# Mutations at the interface of a nanobody designed against YafQ

The target was the bacterial mRNA interferase toxin YafQ.

Target sequence: MLALVWSRRFKKDYARCLSQGKDMRTLDTLLSLLMNAKPLPPQYTDHPLKGEWAHYRDAHIEFDWILIYRIDRESKSLLLAALGSHSEIL

Starting nanobody, numbered sequentially along the chain, as is the target: EVQLVESGGGLVQAGGSLRLSCVASGITFRFSFAAWYRQPPGNERDWVATILDDLPFYADSVKGRFTVSRDNAKNTLYLQMNSLEPEDTATYYCWDFVRGIWGQGTLVTVSS

Structure prediction before any mutation:
Amino acid sequence: MLALVWSRRFKKDYARCLSQGKDMRTLDTLLSLLMNAKPLPPQYTDHPLKGEWAHYRDAHIEFDWILIYRIDRESKSLLLAALGSHSEIL
Amino acid sequence: EVQLVESGGGLVQAGGSLRLSCVASGITFRFSFAAWYRQPPGNERDWVATILDDLPFYADSVKGRFTVSRDNAKNTLYLQMNSLEPEDTATYYCWDFVRGIWGQGTLVTVSS
């Protein structure tokens, strides 16, 4: 199981998503899959990012609600980097 | 290996207070990303509060009335519930994101 780590930006994003009424249960489901290194179902549209987000991945929790994350195999950790809509993050 | 056990639930009159505890088994445990959820009778589990590092977050329905905190020396996550309302009646669960584990739940009943 991967160790969960999070950025300062993720904490701010978490607060913003809560204020927007996002269903945190759906985020919890995605995090559980990632922490257990489970394959993500296709609806998450999980894919790698480029440019300034090189080495990060984008997983869609819901329509236009995404998690930006990275897995570090050396430290066996899951880094939560950002959370929100495409326009809020990308 | 690690288990979470909630306690402190019970029957309380509207306007009253309760403090829930979630105790982690084991010598070395730290709540760093953890939450309280509640499940009202016949309904889905709803988010109540989160502690993320030292930052607390609250659902709008409990903001100003509930306080999440922790005492890592006691391996315990707390939920202080003040000004309780009948709508707060539910089974309350703690959730540790870091280890991906749920507690067994503690029932809170608020009578009018």
């Amino acid at each position: 199981m991967l160790a969960l780590v999070w950025s300062r930006r993720f904490k701010k994003d978490y607060a913003r998503c809560l204020s927007q009424g996002k269903d945190m249960r759906t985020l919890d489901t995605l995090l559980s899959l990632l922490m257990n290194a489970k394959p993500l179902p296709p609806q998450y549209t999980d894919h790698p990012l480029k440019g300034e987000w090189a080495h990060y991945r984008d997983a869609h929790i819901e329509f236009d609600w995404i998690l930006i994350y990275r897995i570090d195999r050396e430290s066996k950790s899951l880094l939560l980097a950002a959370l929100g809509s495409h326009s809020e993050i990308l | 290996e690690v288990q979470l056990v909630e306690s402190g639930g019970g029957l309380v009159q509207a306007g009253g207070s309760l403090r829930l505890s979630c105790v982690a088994s084991g010598i070395t445990f730290r709540f760093s990303f953890a939450a309280w959820y509640r499940q009202p009778p016949g309904n889905e589990r709803d988010w109540v509060a989160t502690i993320l590092d030292d930052l607390p977050f609250y659902a709008d329905s409990v903001k100003g009335r509930f306080t999440v905190s922790r005492d890592n020396a006691k391996n315990t996550l707390y939920l202080q519930m003040n000004s309780l309302e009948p709508e707060d009646t539910a089974t309350y669960y703690c959730w540790d994101f870091v280890r991906g584990i749920w507690g067994q739940g503690t029932l809170v009943t608020v009578s009018s």

All structures and outcomes below are a model's predictions, plausible but untested by experiment.

## Loop contacts around target W6, K11 and Y14

Round 1 introduced F33M and D53A into the binder. F33 had rested against target L4, W6, F10 and Y14, while D53 had packed against target W6, hydrogen-bonded to it and formed a salt bridge with target K11. The variant ranked far lower than the starting design, which remained the template. The model could not place it reliably on the target. Losing the aromatic ring, the charge pair or both may have been responsible.

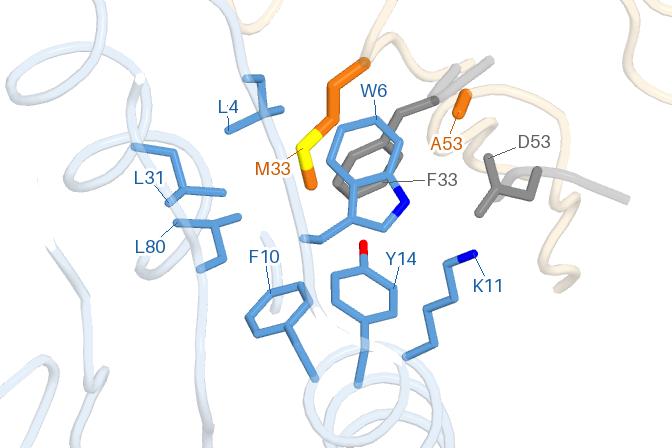
F33M and D53A near target W6, F10, K11 and Y14, with old side chains in gray, new ones in orange and target residues in blue. Each close-up shows one of several predicted models, with close polar atoms joined by dashes; a bond that most other predictions lack is treated as absent in the text.

Round 2 tested L55G, at a CDR2 leucine that lay against target K11. The calculation strongly disfavored it and gave no dependable binding arrangement. Glycine removes the side chain and frees the backbone, so a more flexible loop may have mattered as well as the lost contact.

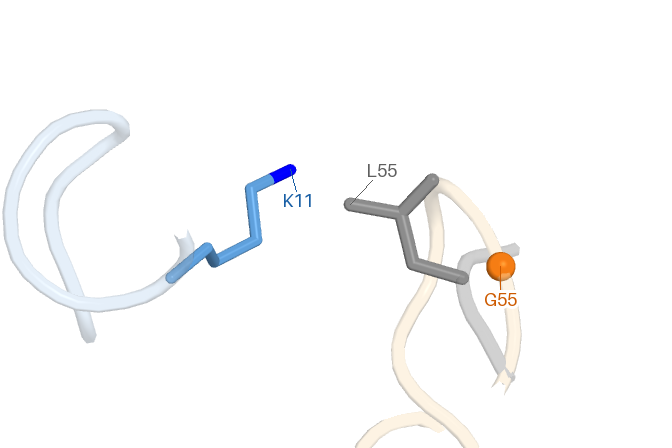
L55G beside target K11, with the variant overlaid on the template's pose.

Round 3 combined F33L, L52R and R99K. Binder F33 had contacted target L4, W6, F10 and Y14, L52 had lain against target W6, F10 and K11, and R99 had only grazed target M1 and M35. This variant was predicted to bind much worse, and its position was uncertain. An arginine near the positive target K11 and a smaller side chain at 33 were both plausible causes.

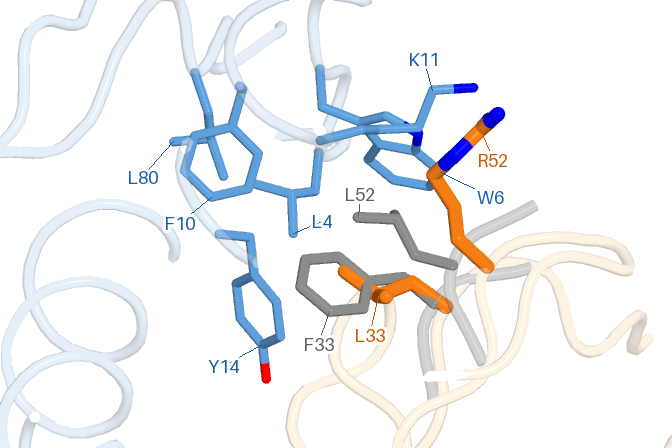
L52R and F33L overlaid on the template's pose, near target W6, F10, K11 and Y14.

Round 4 paired S32N in CDR1 with T50S in CDR2. Binder S32 had touched target W6, and T50 had packed against and hydrogen-bonded to target Y14. The rank hardly moved, and the template was kept. Both new residues preserved those contacts. Binder D46 gained a salt bridge to target R25, while binder R45 lost its backbone hydrogen bond to that residue and D53 lost its contacts with target W6. These shifts may have offset one another.

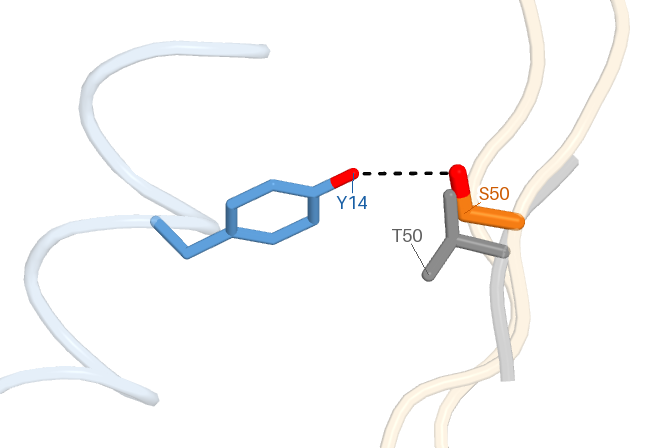
T50S next to target Y14.

In round 5, F33W enlarged the ring facing target L4, W6, F10 and Y14, and T50P removed the threonine bonded to target Y14. The pair was neither favored nor disfavored, and was not adopted. W33 kept the old contacts, reached target L31 and L80, and hydrogen-bonded to target Y14. P50 lay against target Y14 and L18, and binder F97 lost contact with target D28. Tryptophan apparently fitted, and may have made up for the bond lost at 50.

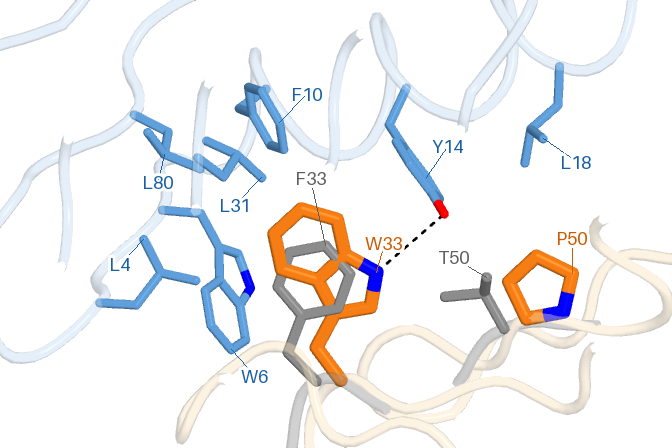
F33W and T50P among target W6, F10, Y14, L18, L31 and L80.

## CDR2 and CDR3 along the target helices

Round 6 brought together T50S, D53Q and F97V. Binder T50 had bonded to target Y14, D53 had engaged target W6 and K11, and F97 in CDR3 had rested on target D28 and L31. The variant ranked lower, with no trustworthy model of the complex. Because T50S had been tolerated in round 4, the lost charge at 53 or the lost ring at 97 was the likelier cause.

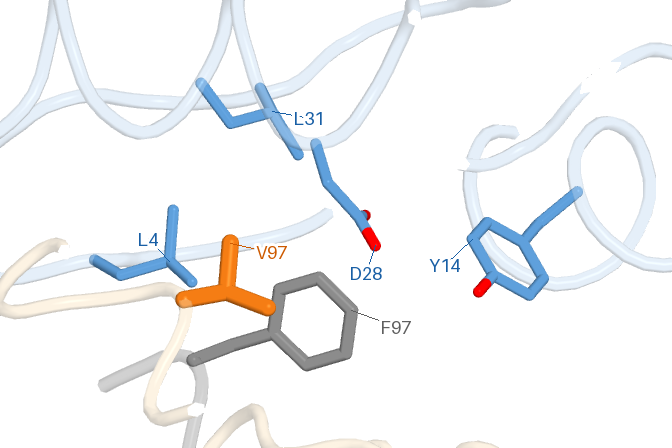
F97V near target L4, Y14, D28 and L31.

Round 7 made F57Y and V98T. Binder F57 had covered target Y14, A15 and L18, and V98 had touched target W6. The calculation favored the pair, and this variant became the template. Y57 retained contact with target A15 and L18 but not Y14, and T98 stayed against target W6. No new contact explained the gain. The added hydroxyls may have suited partly exposed positions, though neither mutation was tested alone.

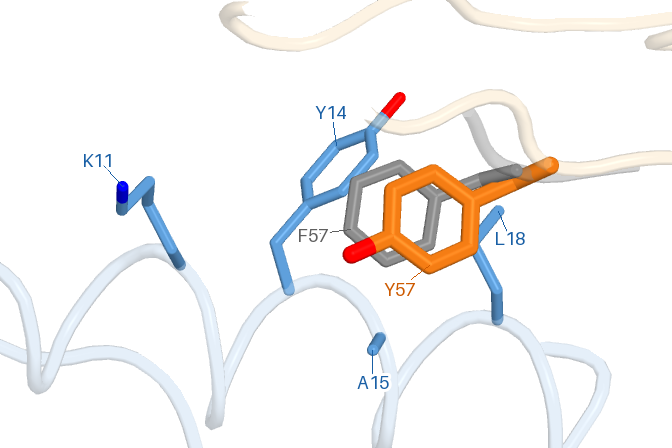
F57Y beside target K11, Y14, A15 and L18.

Round 8 changed one CDR3 residue, G100A, where glycine had made only glancing contact with target S32 and M35. Predicted binding improved, and the mutation joined the template. Alanine packed against both target residues. Its methyl group probably filled a small gap beside the helix, and it may also have stiffened the loop.

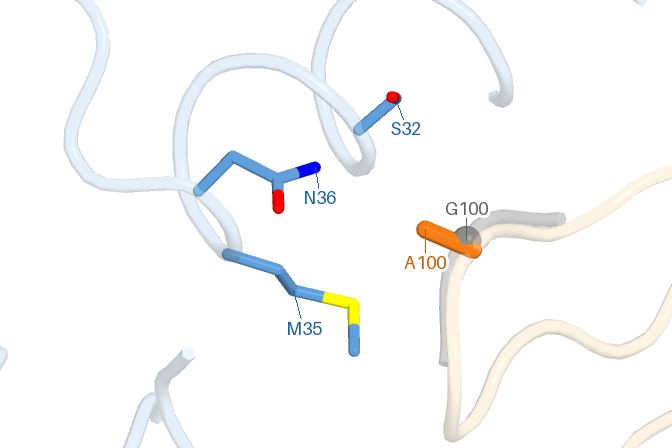
G100A next to target S32, M35 and N36.

## The target's aromatic patch and nearby D28

Round 9 applied S32D and F33L to CDR1. In the current template, binder S32 touched target W6, and F33 met target W6, F10 and Y14. The result ranked far lower. D32 still touched target W6, but L33 no longer reached target F10. Binder T50 traded its contacts with target Y14 for packing against L18, binder L52 left target W6, and F97 picked up target L4 and Y14. Leucine may have filled the aromatic patch poorly and unsettled its neighbors, although the new charge at 32 could also have contributed.

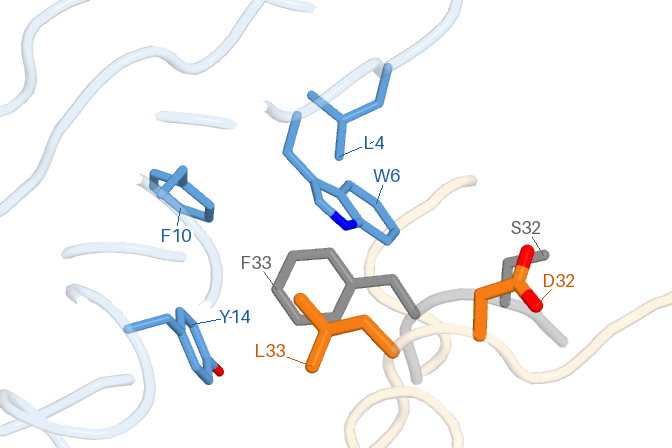
F33L and S32D facing target L4, W6, F10 and Y14.

Round 10 tested L52F alone, at a leucine then in contact with target W6, K11 and Y14. It was strongly disfavored, and no reliable complex emerged. The rigid ring may have been hard to accommodate in this particular template, but there were no contacts to confirm that.

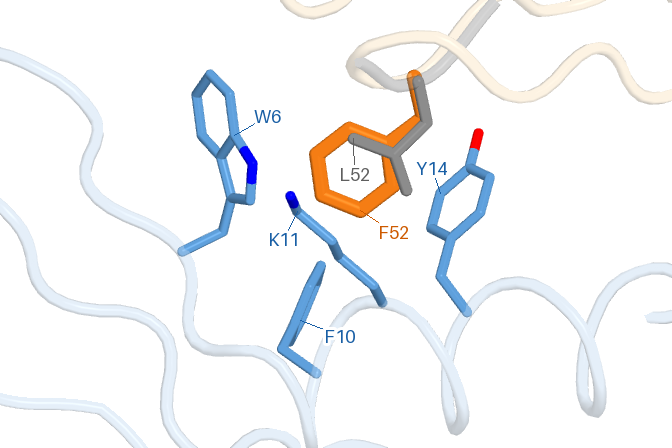
L52F near target W6, F10, K11 and Y14.

Round 11 placed two positive charges in CDR3 through W95K and F97R. Both original rings had lain against target D28, and F97 also against target L31. The variant was predicted to bind worse. Both new side chains touched target D28, and R97 formed a salt bridge with it and a hydrogen bond to target Y14. However, position 97 lost target L31, and binder A100 lost target S32. The polar bonds apparently did not repay the loss of aromatic packing.

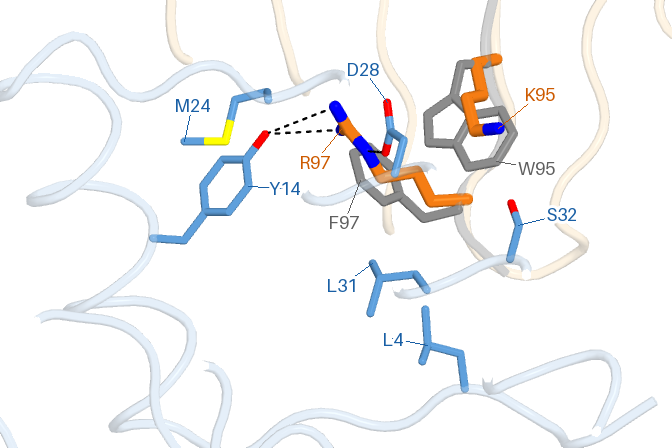
F97R and W95K around target Y14, M24, D28, L31 and S32.

Round 12 combined F33W, D53W and R99V. Binder F33 had faced the aromatic patch, D53 had bonded to target W6 and K11, and R99 had brushed target M1 and M35. The design fell far below the template and could not be positioned with confidence. Since W33 had been tolerated in round 5, suspicion fell more on the bulky, uncharged W53, with V99 or the combination also possible.

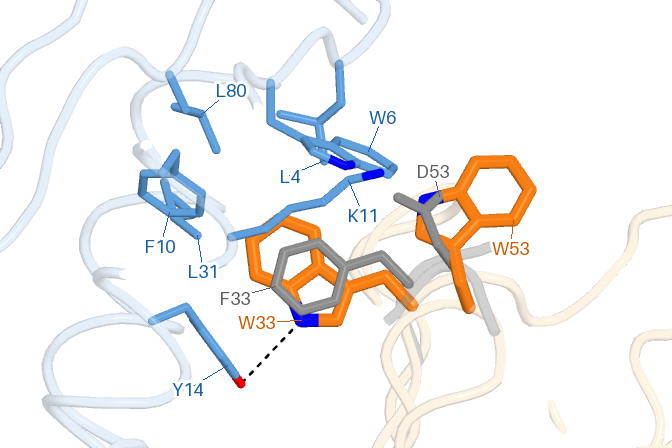
F33W and D53W near target W6, F10, K11 and Y14.

Round 13 joined F33M, at the ring contacting target W6, F10 and Y14, with R99V, on the fringe of target M1 and M35. Predicted binding was much weaker. Both new residues kept their predecessors' contacts, and binder F97 gained target Y14. Target W6, however, lost its packing with binder S32 and L52 and its hydrogen bond to binder D53. A flexible methionine may have supported these neighbors less well than a ring, though an effect of V99 was not excluded.

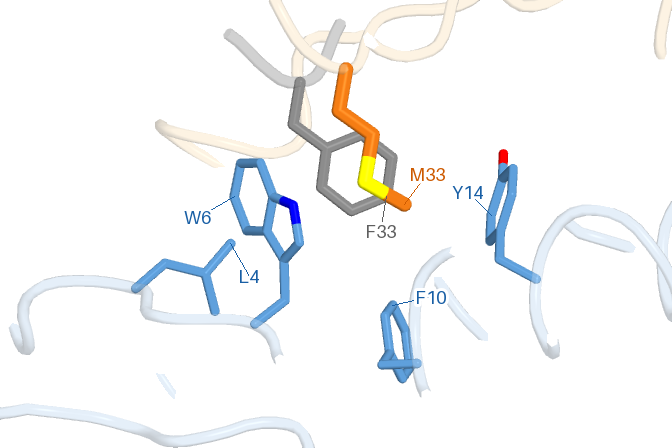
F33M facing target L4, W6, F10 and Y14.

Round 14 introduced F33V, D53L and A100R. Binder F33 had sat on the aromatic patch, D53 had paired with target W6 and K11, and A100 had fitted against target S32 and M35. The calculation heavily disfavored the set and left its placement unresolved. A cavity at 33, a lost salt bridge at 53 and crowding at 100 could each have contributed.

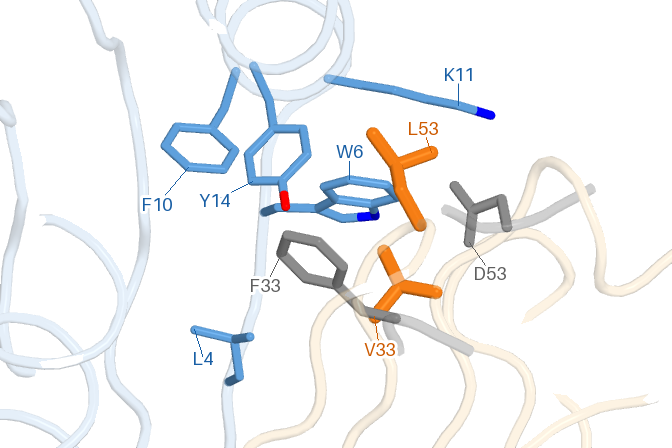
F33V and D53L near target L4, W6, F10, K11 and Y14.

## The interface rim and the contacts around target Y14

Round 15 comprised S32I, L55D and R99Q. Binder S32 had touched target W6, L55 by then had no consistent partner, and R99 had skimmed target M1 and M35. The variant ranked higher, and all three mutations entered the template. D55 formed a salt bridge with target K11, while I32 and Q99 kept the earlier contacts. Binder W47 gained target M24 and F97 gained target Y14, but D53 lost its hydrogen bond to target W6. Extra negative charge beside the lysine was a plausible reason for the gain, although no variant isolated it.

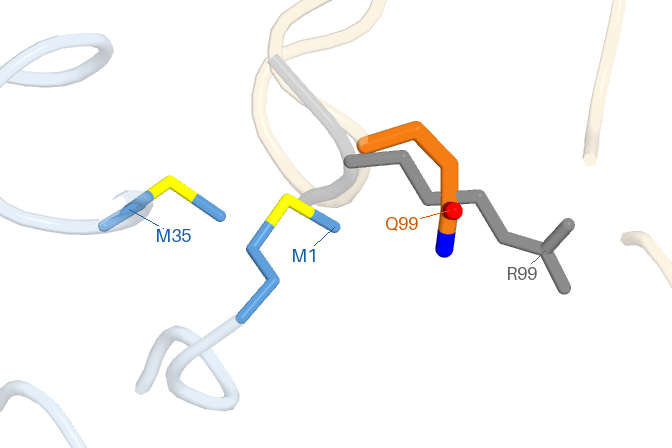
R99Q beside target M1 and M35.

In round 16, F97Y added a hydroxyl to the ring lying against target Y14, D28 and L31. This single mutation was predicted to bind far worse. Y97 packed against target W6, D28 and L31 and hydrogen-bonded to target Y14 and D28, so the contacts did not explain the drop. Burying the hydroxyl may have cost more than its bonds returned.

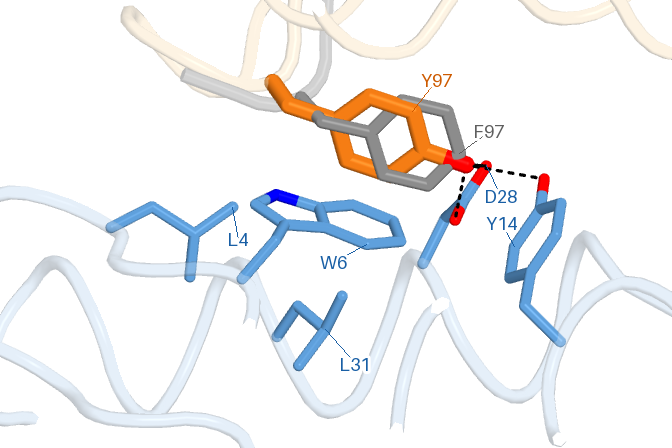
F97Y among target L4, W6, Y14, D28 and L31.

Round 17 combined the reversion I32S with L52F. Binder I32 had rested on target W6, and L52 on target W6 and K11. The variant ranked about level with the template, which was retained. Binder S32 scarcely reached target W6, whereas F52 contacted target W6, F10, K11 and Y14, so the two effects may have balanced. This variant differed from that of round 10 only by D55 and Q99, suggesting that tolerance of F52 depended on the surrounding sequence.

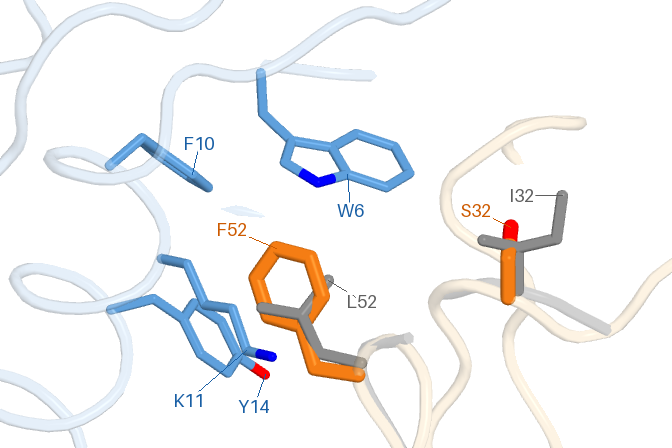
L52F and I32S near target W6, F10, K11 and Y14.

## The whole interface

The best design came from round 15 and carried S32I, L55D, F57Y, V98T, R99Q and G100A. It ranked far higher than the starting nanobody, and its interface was modelled with confidence.

Final sequence: EVQLVESGGGLVQAGGSLRLSCVASGITFRFIFAAWYRQPPGNERDWVATILDDDPYYADSVKGRFTVSRDNAKNTLYLQMNSLEPEDTATYYCWDFTQAIWGQGTLVTVSS

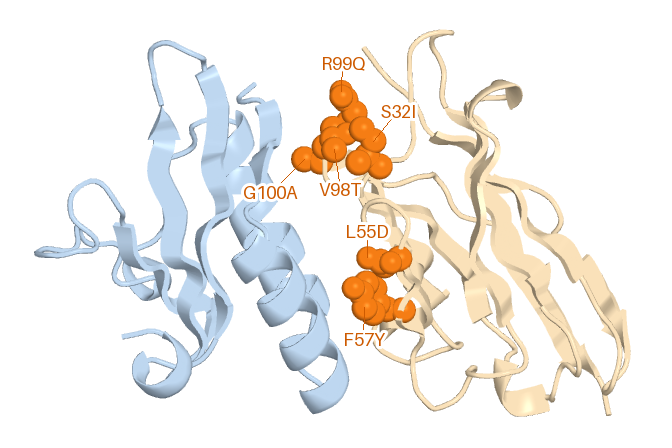
The final complex, with the target in pale blue, the binder in pale orange and side chains that differ from the start as orange spheres.

The predictions favored an aromatic core, with binder F33 against target W6, F10 and Y14, and binder W95 and F97 beside target D28. Tryptophan at 33 was tolerated alongside P50, and leucine was the safer choice at 52. Around this core, the preferred design had aspartates at 53 and 55 for target K11, a small alanine at 100 against target S32 and M35, and a hydroxyl at 50 for target Y14. I32 and T98 on target W6, and Y57 on target A15 and L18, were favored as parts of combinations. The unmutated framework residues Y37, E44, R45 and W47 held target L18, M24, R25 and D28.

The predictions argued most directly against glycine at binder position 55 and tyrosine at 97. Every variant with a nonaromatic residue at 33 or 97, or without D53, also ranked lower, although each carried other mutations. Overall, the calculation favored keeping the central rings and refining the edges, and added polar bonds at 97 did not make up for replacing its phenylalanine.